User: An aspartate on a strand of my target, a DUF424 family protein from a Candidatus Aenigmatarchaeota archaeon, pairs with an arginine of my 85-residue minibinder.

Target: MFVFKIYEQCNDVLLAIADSDIIGKTFEEGELSLAIDRAFYCGEKCSESDVAELIESATIVNASGNRIVSLLVERGFVDNKCVLKIGGLKHAQIVKIP

Starting binder: MKVFYLSEYFADGEKLDPDEIIEEISLYEEEAERLVLALLIDIIQYLRNKPEFAEKIFDGLEKRFKDNPKLYKLIRLYRAQFLSQ

Model: That is target Asp12, meeting binder Arg34. All structures and binding changes here are computed, with no measurement to confirm them. Each round is compared with the template, the best design so far.

User: Binder Glu31 touches target Ile97 and Pro98, while Arg34 also reaches target Thr59, Ile60, Val95 and the Lys96 backbone. How would E31V/R34V change the interaction?

Model: It is predicted to weaken it greatly. No reliable pose emerges. Valine cannot form the salt bridge, a plausible cause, though both substitutions may matter.

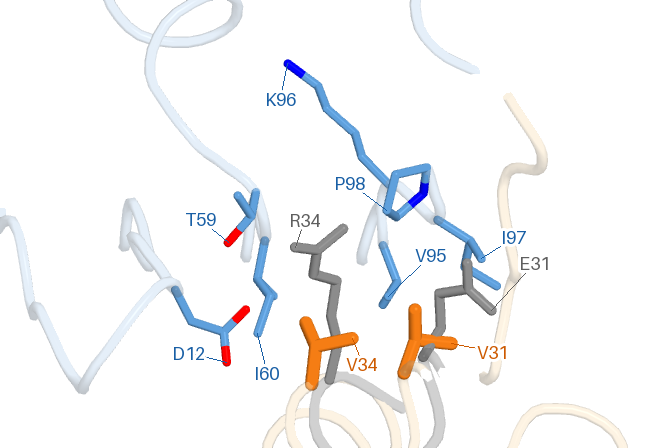
E31V/R34V near target Asp12 and Ile97, with old side chains gray, new ones orange and target residues blue. These views use one predicted model apiece and draw its polar contacts as dashes; some don't hold up in repeat predictions, and the text doesn't count them.

User: Binder Ala38 makes a backbone hydrogen bond with target Gln93, and Tyr46 contacts target Leu34, Leu84, Ile86 and His91. Is R34F/A38V/Y46Q a gain, a loss or neutral?

Model: A large predicted loss. The pose is again uncertain, so blame cannot be divided among the substitutions.

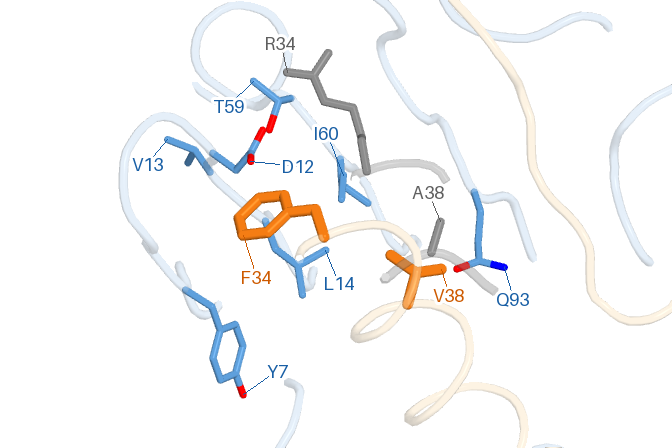
R34F and A38V near target Asp12, Ile60 and Gln93.

User: Binder Phe10 grazes target Leu32, and Asn49 grazes target Glu31 and Ser33. What does F10S/R34T/N49H do to affinity?

Model: It lowers predicted affinity. His49 rests on target Ser33. Thr34 hydrogen-bonds to target Asp12, but probably cannot replace arginine's charge and reach.

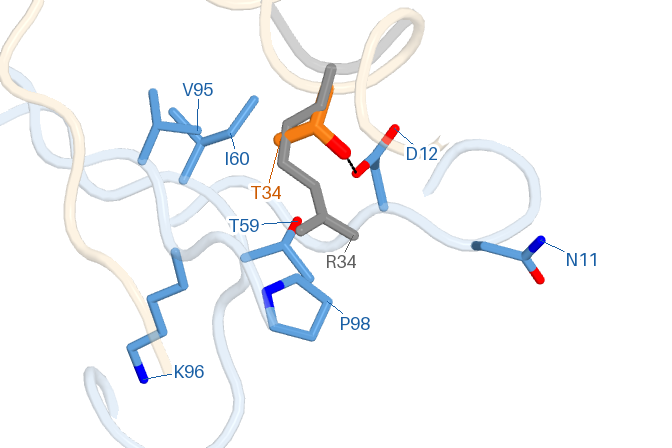
R34T near target Asp12, Ile60 and Val95.

User: Binder Tyr5 lies against target Val78 and Cys82, and Gln45 hydrogen-bonds to target Tyr41 and Asn62. Does Y5V/Q45Y make a better binder?

Model: No, a poorer one in the prediction. Without a dependable pose, disruption of Gln45's bonds is only a guess.

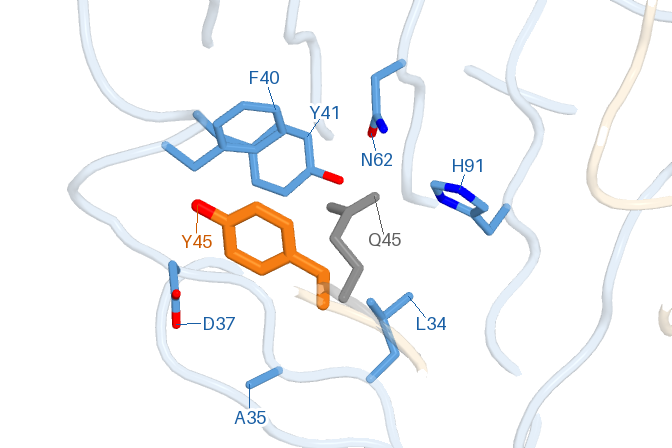
Q45Y near target Tyr41 and Asn62.

User: Binder Ile41 touches target Leu14 and Phe40, and Asp42 bonds to target Gln93. Does Y5N/I41M/D42E bind more tightly or more loosely?

Model: More loosely, as modelled. Met41 and Glu42 keep those partners. Asn5 bonds to the target Cys82 backbone but leaves Val78, perhaps giving up useful nonpolar contact.

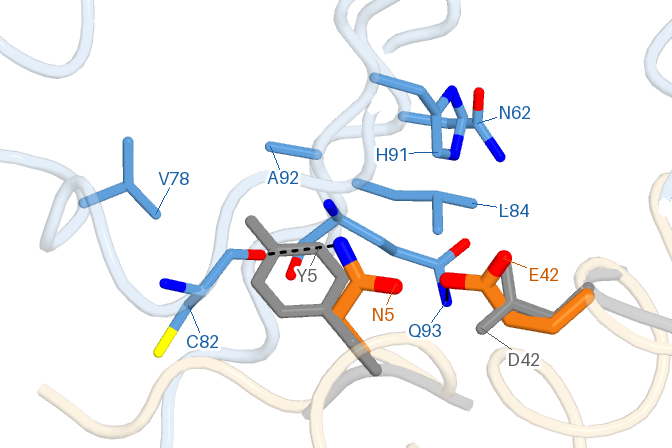
Y5N and D42E near target Val78, Cys82 and Gln93.

User: How would Y5I alone, at that Val78 and Cys82 patch of the target, change the interaction?

Model: It is predicted to strengthen it greatly, and becomes the template. Ile5 touches the same residues, so the likely advantage is fit: a branched hydrocarbon, longer than valine and less bulky than tyrosine.

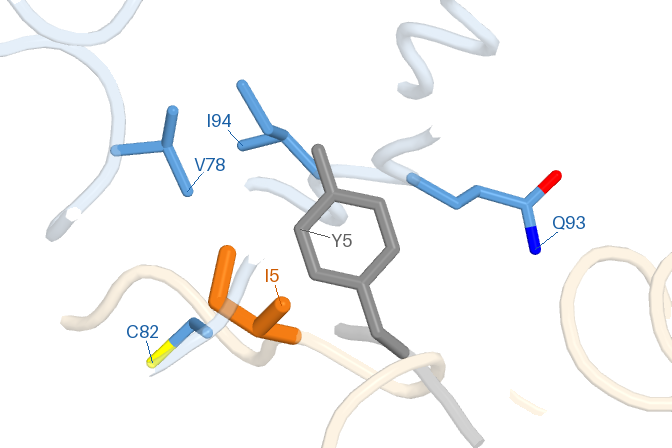
Y5I near target Val78 and Cys82, with the binders superposed.

User: Binder Lys2 pairs backbones with target Ile97, Glu31 touches it, and Arg34 holds its salt bridge. How would you label K2Y/E31R/R34L?

Model: A large computed loss, with no trustworthy pose. Every variant lacking Arg34 has fared worse, which suggests it matters, although none changes it alone.

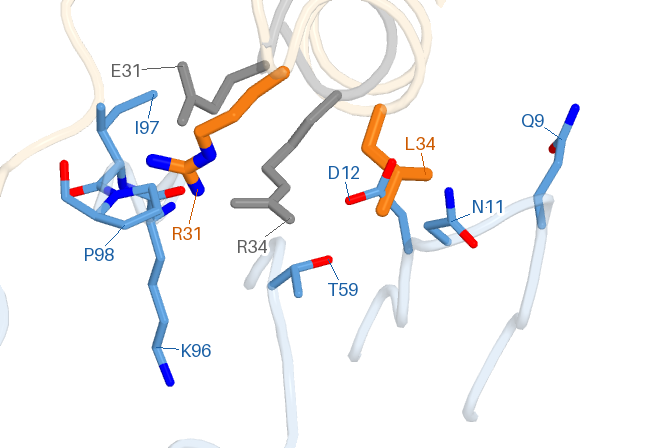
R34L and E31R near target Asp12 and Ile97, laid onto the template's pose.

User: Binder Val3 touches target Ile94, and Asp42 bonds to target Gln93. What does V3Y/D42E do to affinity?

Model: Predicted affinity falls. Tyr3 adds target Phe77 and Lys96, and Glu42 adds a bond to target His91, so the contacts do not explain the drop.

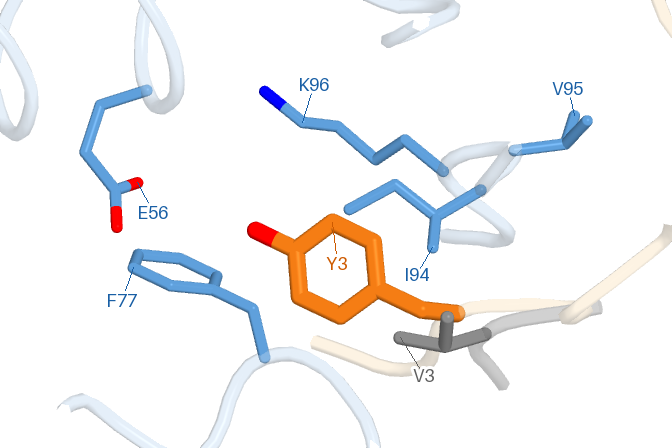
V3Y near target Phe77, Ile94 and Lys96.

User: Binder Leu37 touches target Ile60, Asp42 meets Gln93, and Tyr46 covers the target's Leu34 and Leu84 patch. Is L37W/D42E/Y46L a better binder?

Model: Yes, by prediction, and it is the new template. Trp37 spreads across target Tyr7, Glu8, Gln9, Asp12, Leu14 and Ile60. Glu42 bonds to target His91, and Leu46 keeps both leucines. The broad indole ring may drive the gain, but it is never tested alone.

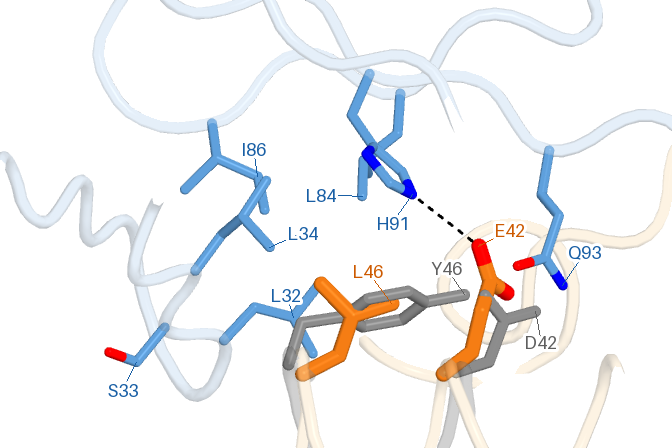
Y46L and D42E near target Leu34, Leu84, His91 and Gln93.

User: Binder Ala38 now sits against target Ile60 as well as Gln93. Is A38I tighter or looser?

Model: Far looser in the model. Ile38 presses on target Ile60, Gln93 and Val95, and its backbone hydrogen bond disappears. The helix probably lies too close to admit a branched side chain.

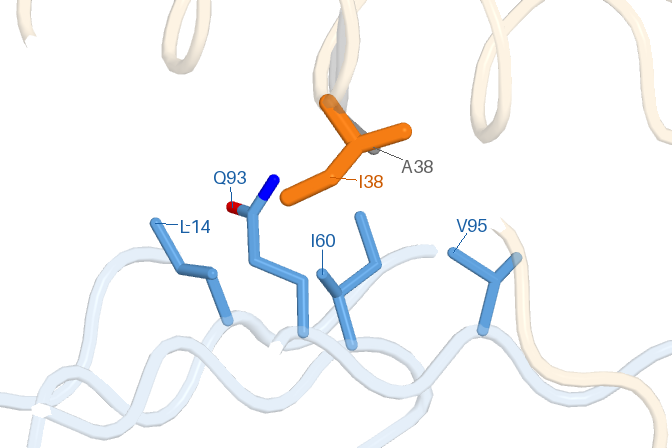
A38I near target Ile60, Gln93 and Val95.

User: Binder Glu8 touches target Cys82, and Glu42 meets target His91 and Gln93. How would E8M/A38V/E42Y change the interaction?

Model: It is expected to weaken it sharply. Met8 and Tyr42 keep their partners. Val38 retains the backbone bond yet meets the same residues as isoleucine, making crowding the likelier problem.

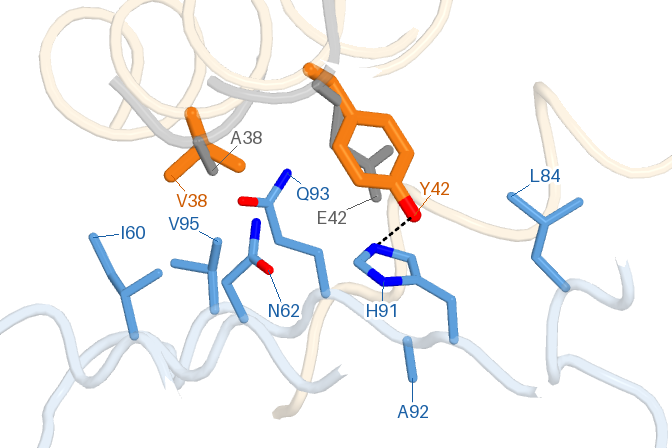
E42Y and A38V near target His91, Gln93 and Val95.

User: Binder Lys2 leans on target Ile97, and Gln45 bonds to target Tyr41 and Asn62. Gain, loss or neutral for K2Y/Q45D?

Model: A predicted loss. Tyr2 stays on Ile97, while Asp45 keeps Asn62 but loses Tyr41, possibly because it is too short.

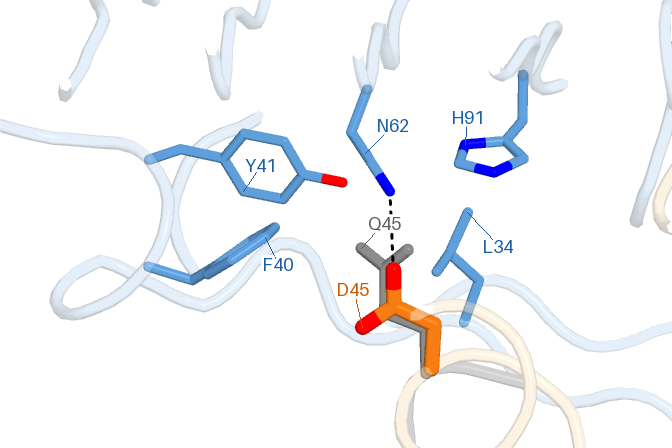
Q45D near target Tyr41 and Asn62.

User: Binder Val3 now touches target Val78, and Glu31 touches target Ile97 and Pro98. What does V3Y/E31Y do to affinity?

Model: It raises predicted affinity and is carried forward. Tyr3 reaches target Phe77, Ile94 and Lys96, while Tyr31 covers Ile97 and Pro98, nonpolar neighbours that should suit a ring. Binder Leu6 also pairs backbones with target Gln93. V3Y belonged to a losing variant earlier, so context or its companion substitution probably matters.

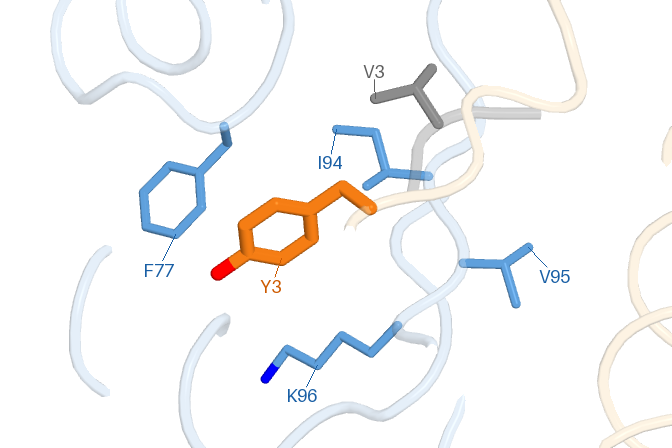
V3Y near target Phe77, Ile94 and Lys96, with the binders superposed.

User: Binder Glu8 touches target Cys82, while binder Asp12 and Ile22 make no lasting contact. Is E8A/D12E/I22V better?

Model: No, they are predicted to be on par, and the template stays. Ala8 still reaches Cys82, and the other positions remain off the interface.

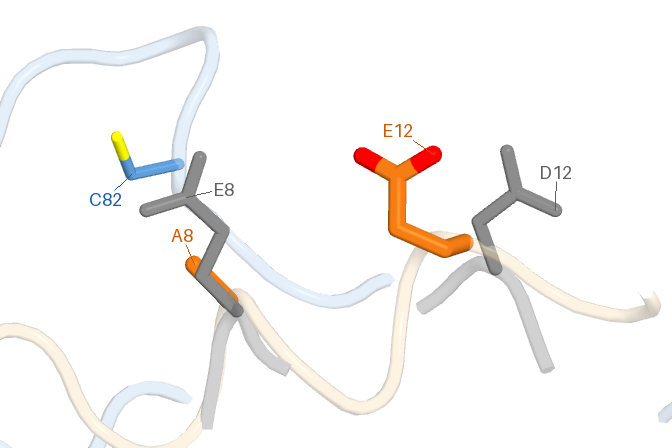
E8A and D12E, with target Cys82.

User: Binder Ala11 brushes target Leu84, and Leu74 brushes target Gln9. Is A11I/L74Y tighter or looser?

Model: Neither; modelled binding is about the same. Ile11 meets target Cys82, Val83 and Leu84, and Tyr74 settles on Gln9. These contacts may be too peripheral to help.

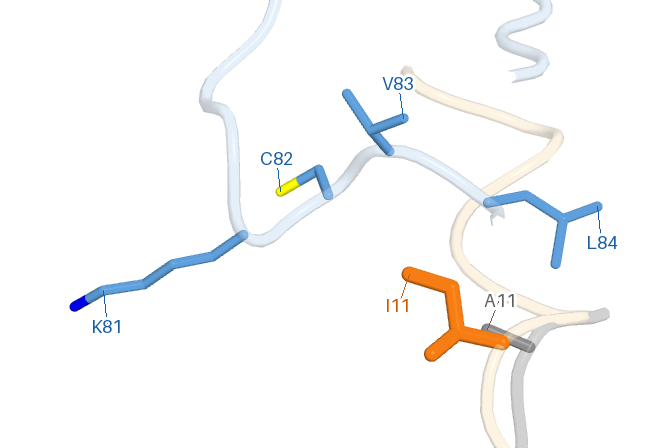
A11I near target Cys82, Val83 and Leu84.

User: Binder Gln45 bonds to target Tyr41 and Asn62, and Leu46 touches target Ser33, Leu34 and Leu84. How would Q45V/L46E change the interaction?

Model: It would weaken it, the prediction says. Val45 forfeits those hydrogen bonds, and Glu46 keeps only Leu84, placing a charge on a greasy patch. Either could be costly.

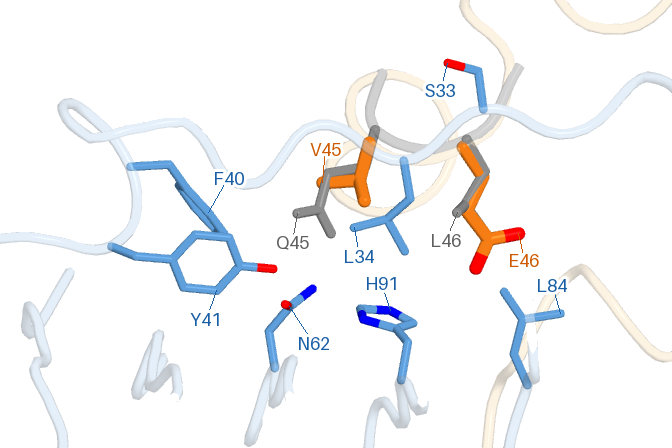
Q45V/L46E near target Leu34, Tyr41, Asn62 and Leu84.

User: How would you label E8A alone, beside target Cys82?

Model: Neutral in the prediction, so it is not kept. Alanine preserves the contact, suggesting the carboxylate adds little.

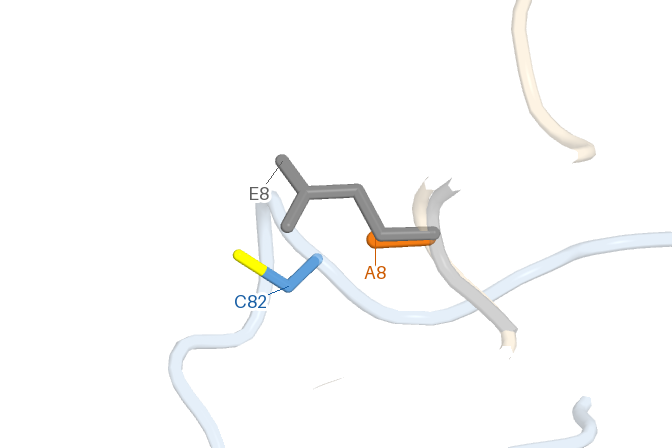
E8A beside target Cys82.

User: Binder Tyr3 touches target Phe77, Ile94 and Lys96, Tyr31 covers Ile97 and Pro98, and Gln45 has its hydrogen bonds. What does Y3I/Y31W/Q45Y do to affinity?

Model: It lowers computed affinity. Trp31 keeps its partners, but Ile3 retains only Ile94. Tyr45 lies on target Asp37 and Phe40 without bonding to Tyr41 or Asn62, again hinting that glutamine fits best.

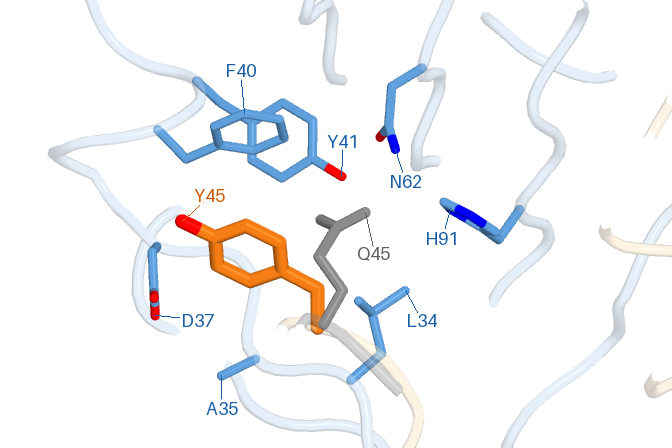
Q45Y near target Asp37, Phe40, Tyr41 and Asn62.

User: Binder Met1 touches target Lys96 and Pro98, Arg48 bonds to target Ser33, and Lys50 forms a salt bridge with target Glu31. Is M1S/R48P/K50H better?

Model: Yes, it is predicted to be better, and becomes the template. Ser1 keeps Lys96, Pro48 only skims Ser33, and His50 touches Glu31 without the salt bridge. Those losses do not explain a gain. Proline might stiffen the loop, and binder Ser7 now pairs backbones with target Gln93.

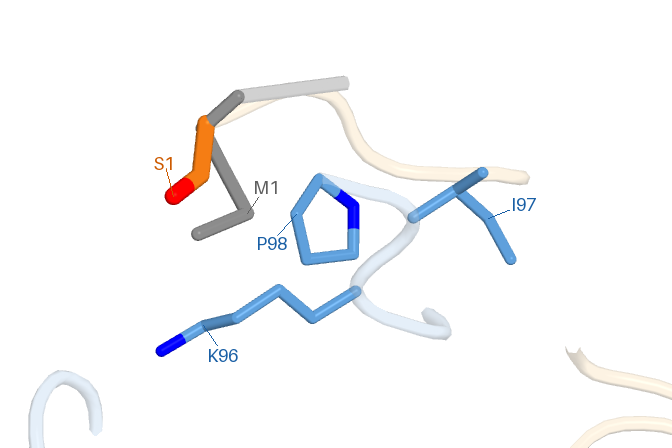
M1S near target Lys96 and Pro98.

User: Which design is best overall, and what does this target want?

Model: That last one, which carries M1S/V3Y/Y5I/E31Y/L37W/D42E/Y46L/R48P/K50H and is predicted to bind far better than the start.

Final binder: SKYFILSEYFADGEKLDPDEIIEEISLYEEYAERLVWALLIEIIQLLPNHPEFAEKIFDGLEKRFKDNPKLYKLIRLYRAQFLSQ

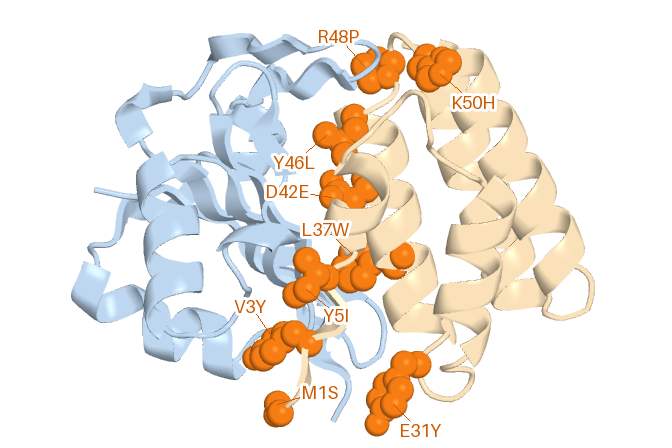
The final complex, with the target pale blue, the binder pale orange and substituted side chains as orange spheres.

The predictions favor a binder whose opening residues pair backbones with the target strand from Gln93 to Ile97, with isoleucine at position 5 against target Val78 and Cys82. Along the binder's main interface helix, they favor Arg34 for target Asp12, a tiny Ala38 beside target Ile60, and Gln45 for target Tyr41 and Asn62.

With less certainty, because they arrive in groups, they favor aromatic rings at binder positions 3, 31 and 37, an acid at 42 near target His91, and a nonpolar residue at 46 over target Leu34 and Leu84. Position 8 tolerates alanine, and extra contact at 11 and 74 brings no evident benefit. The predictions argue against enlarging Ala38, removing Arg34's charge, disturbing Gln45's hydrogen bonds, or assuming that more contact means a better design.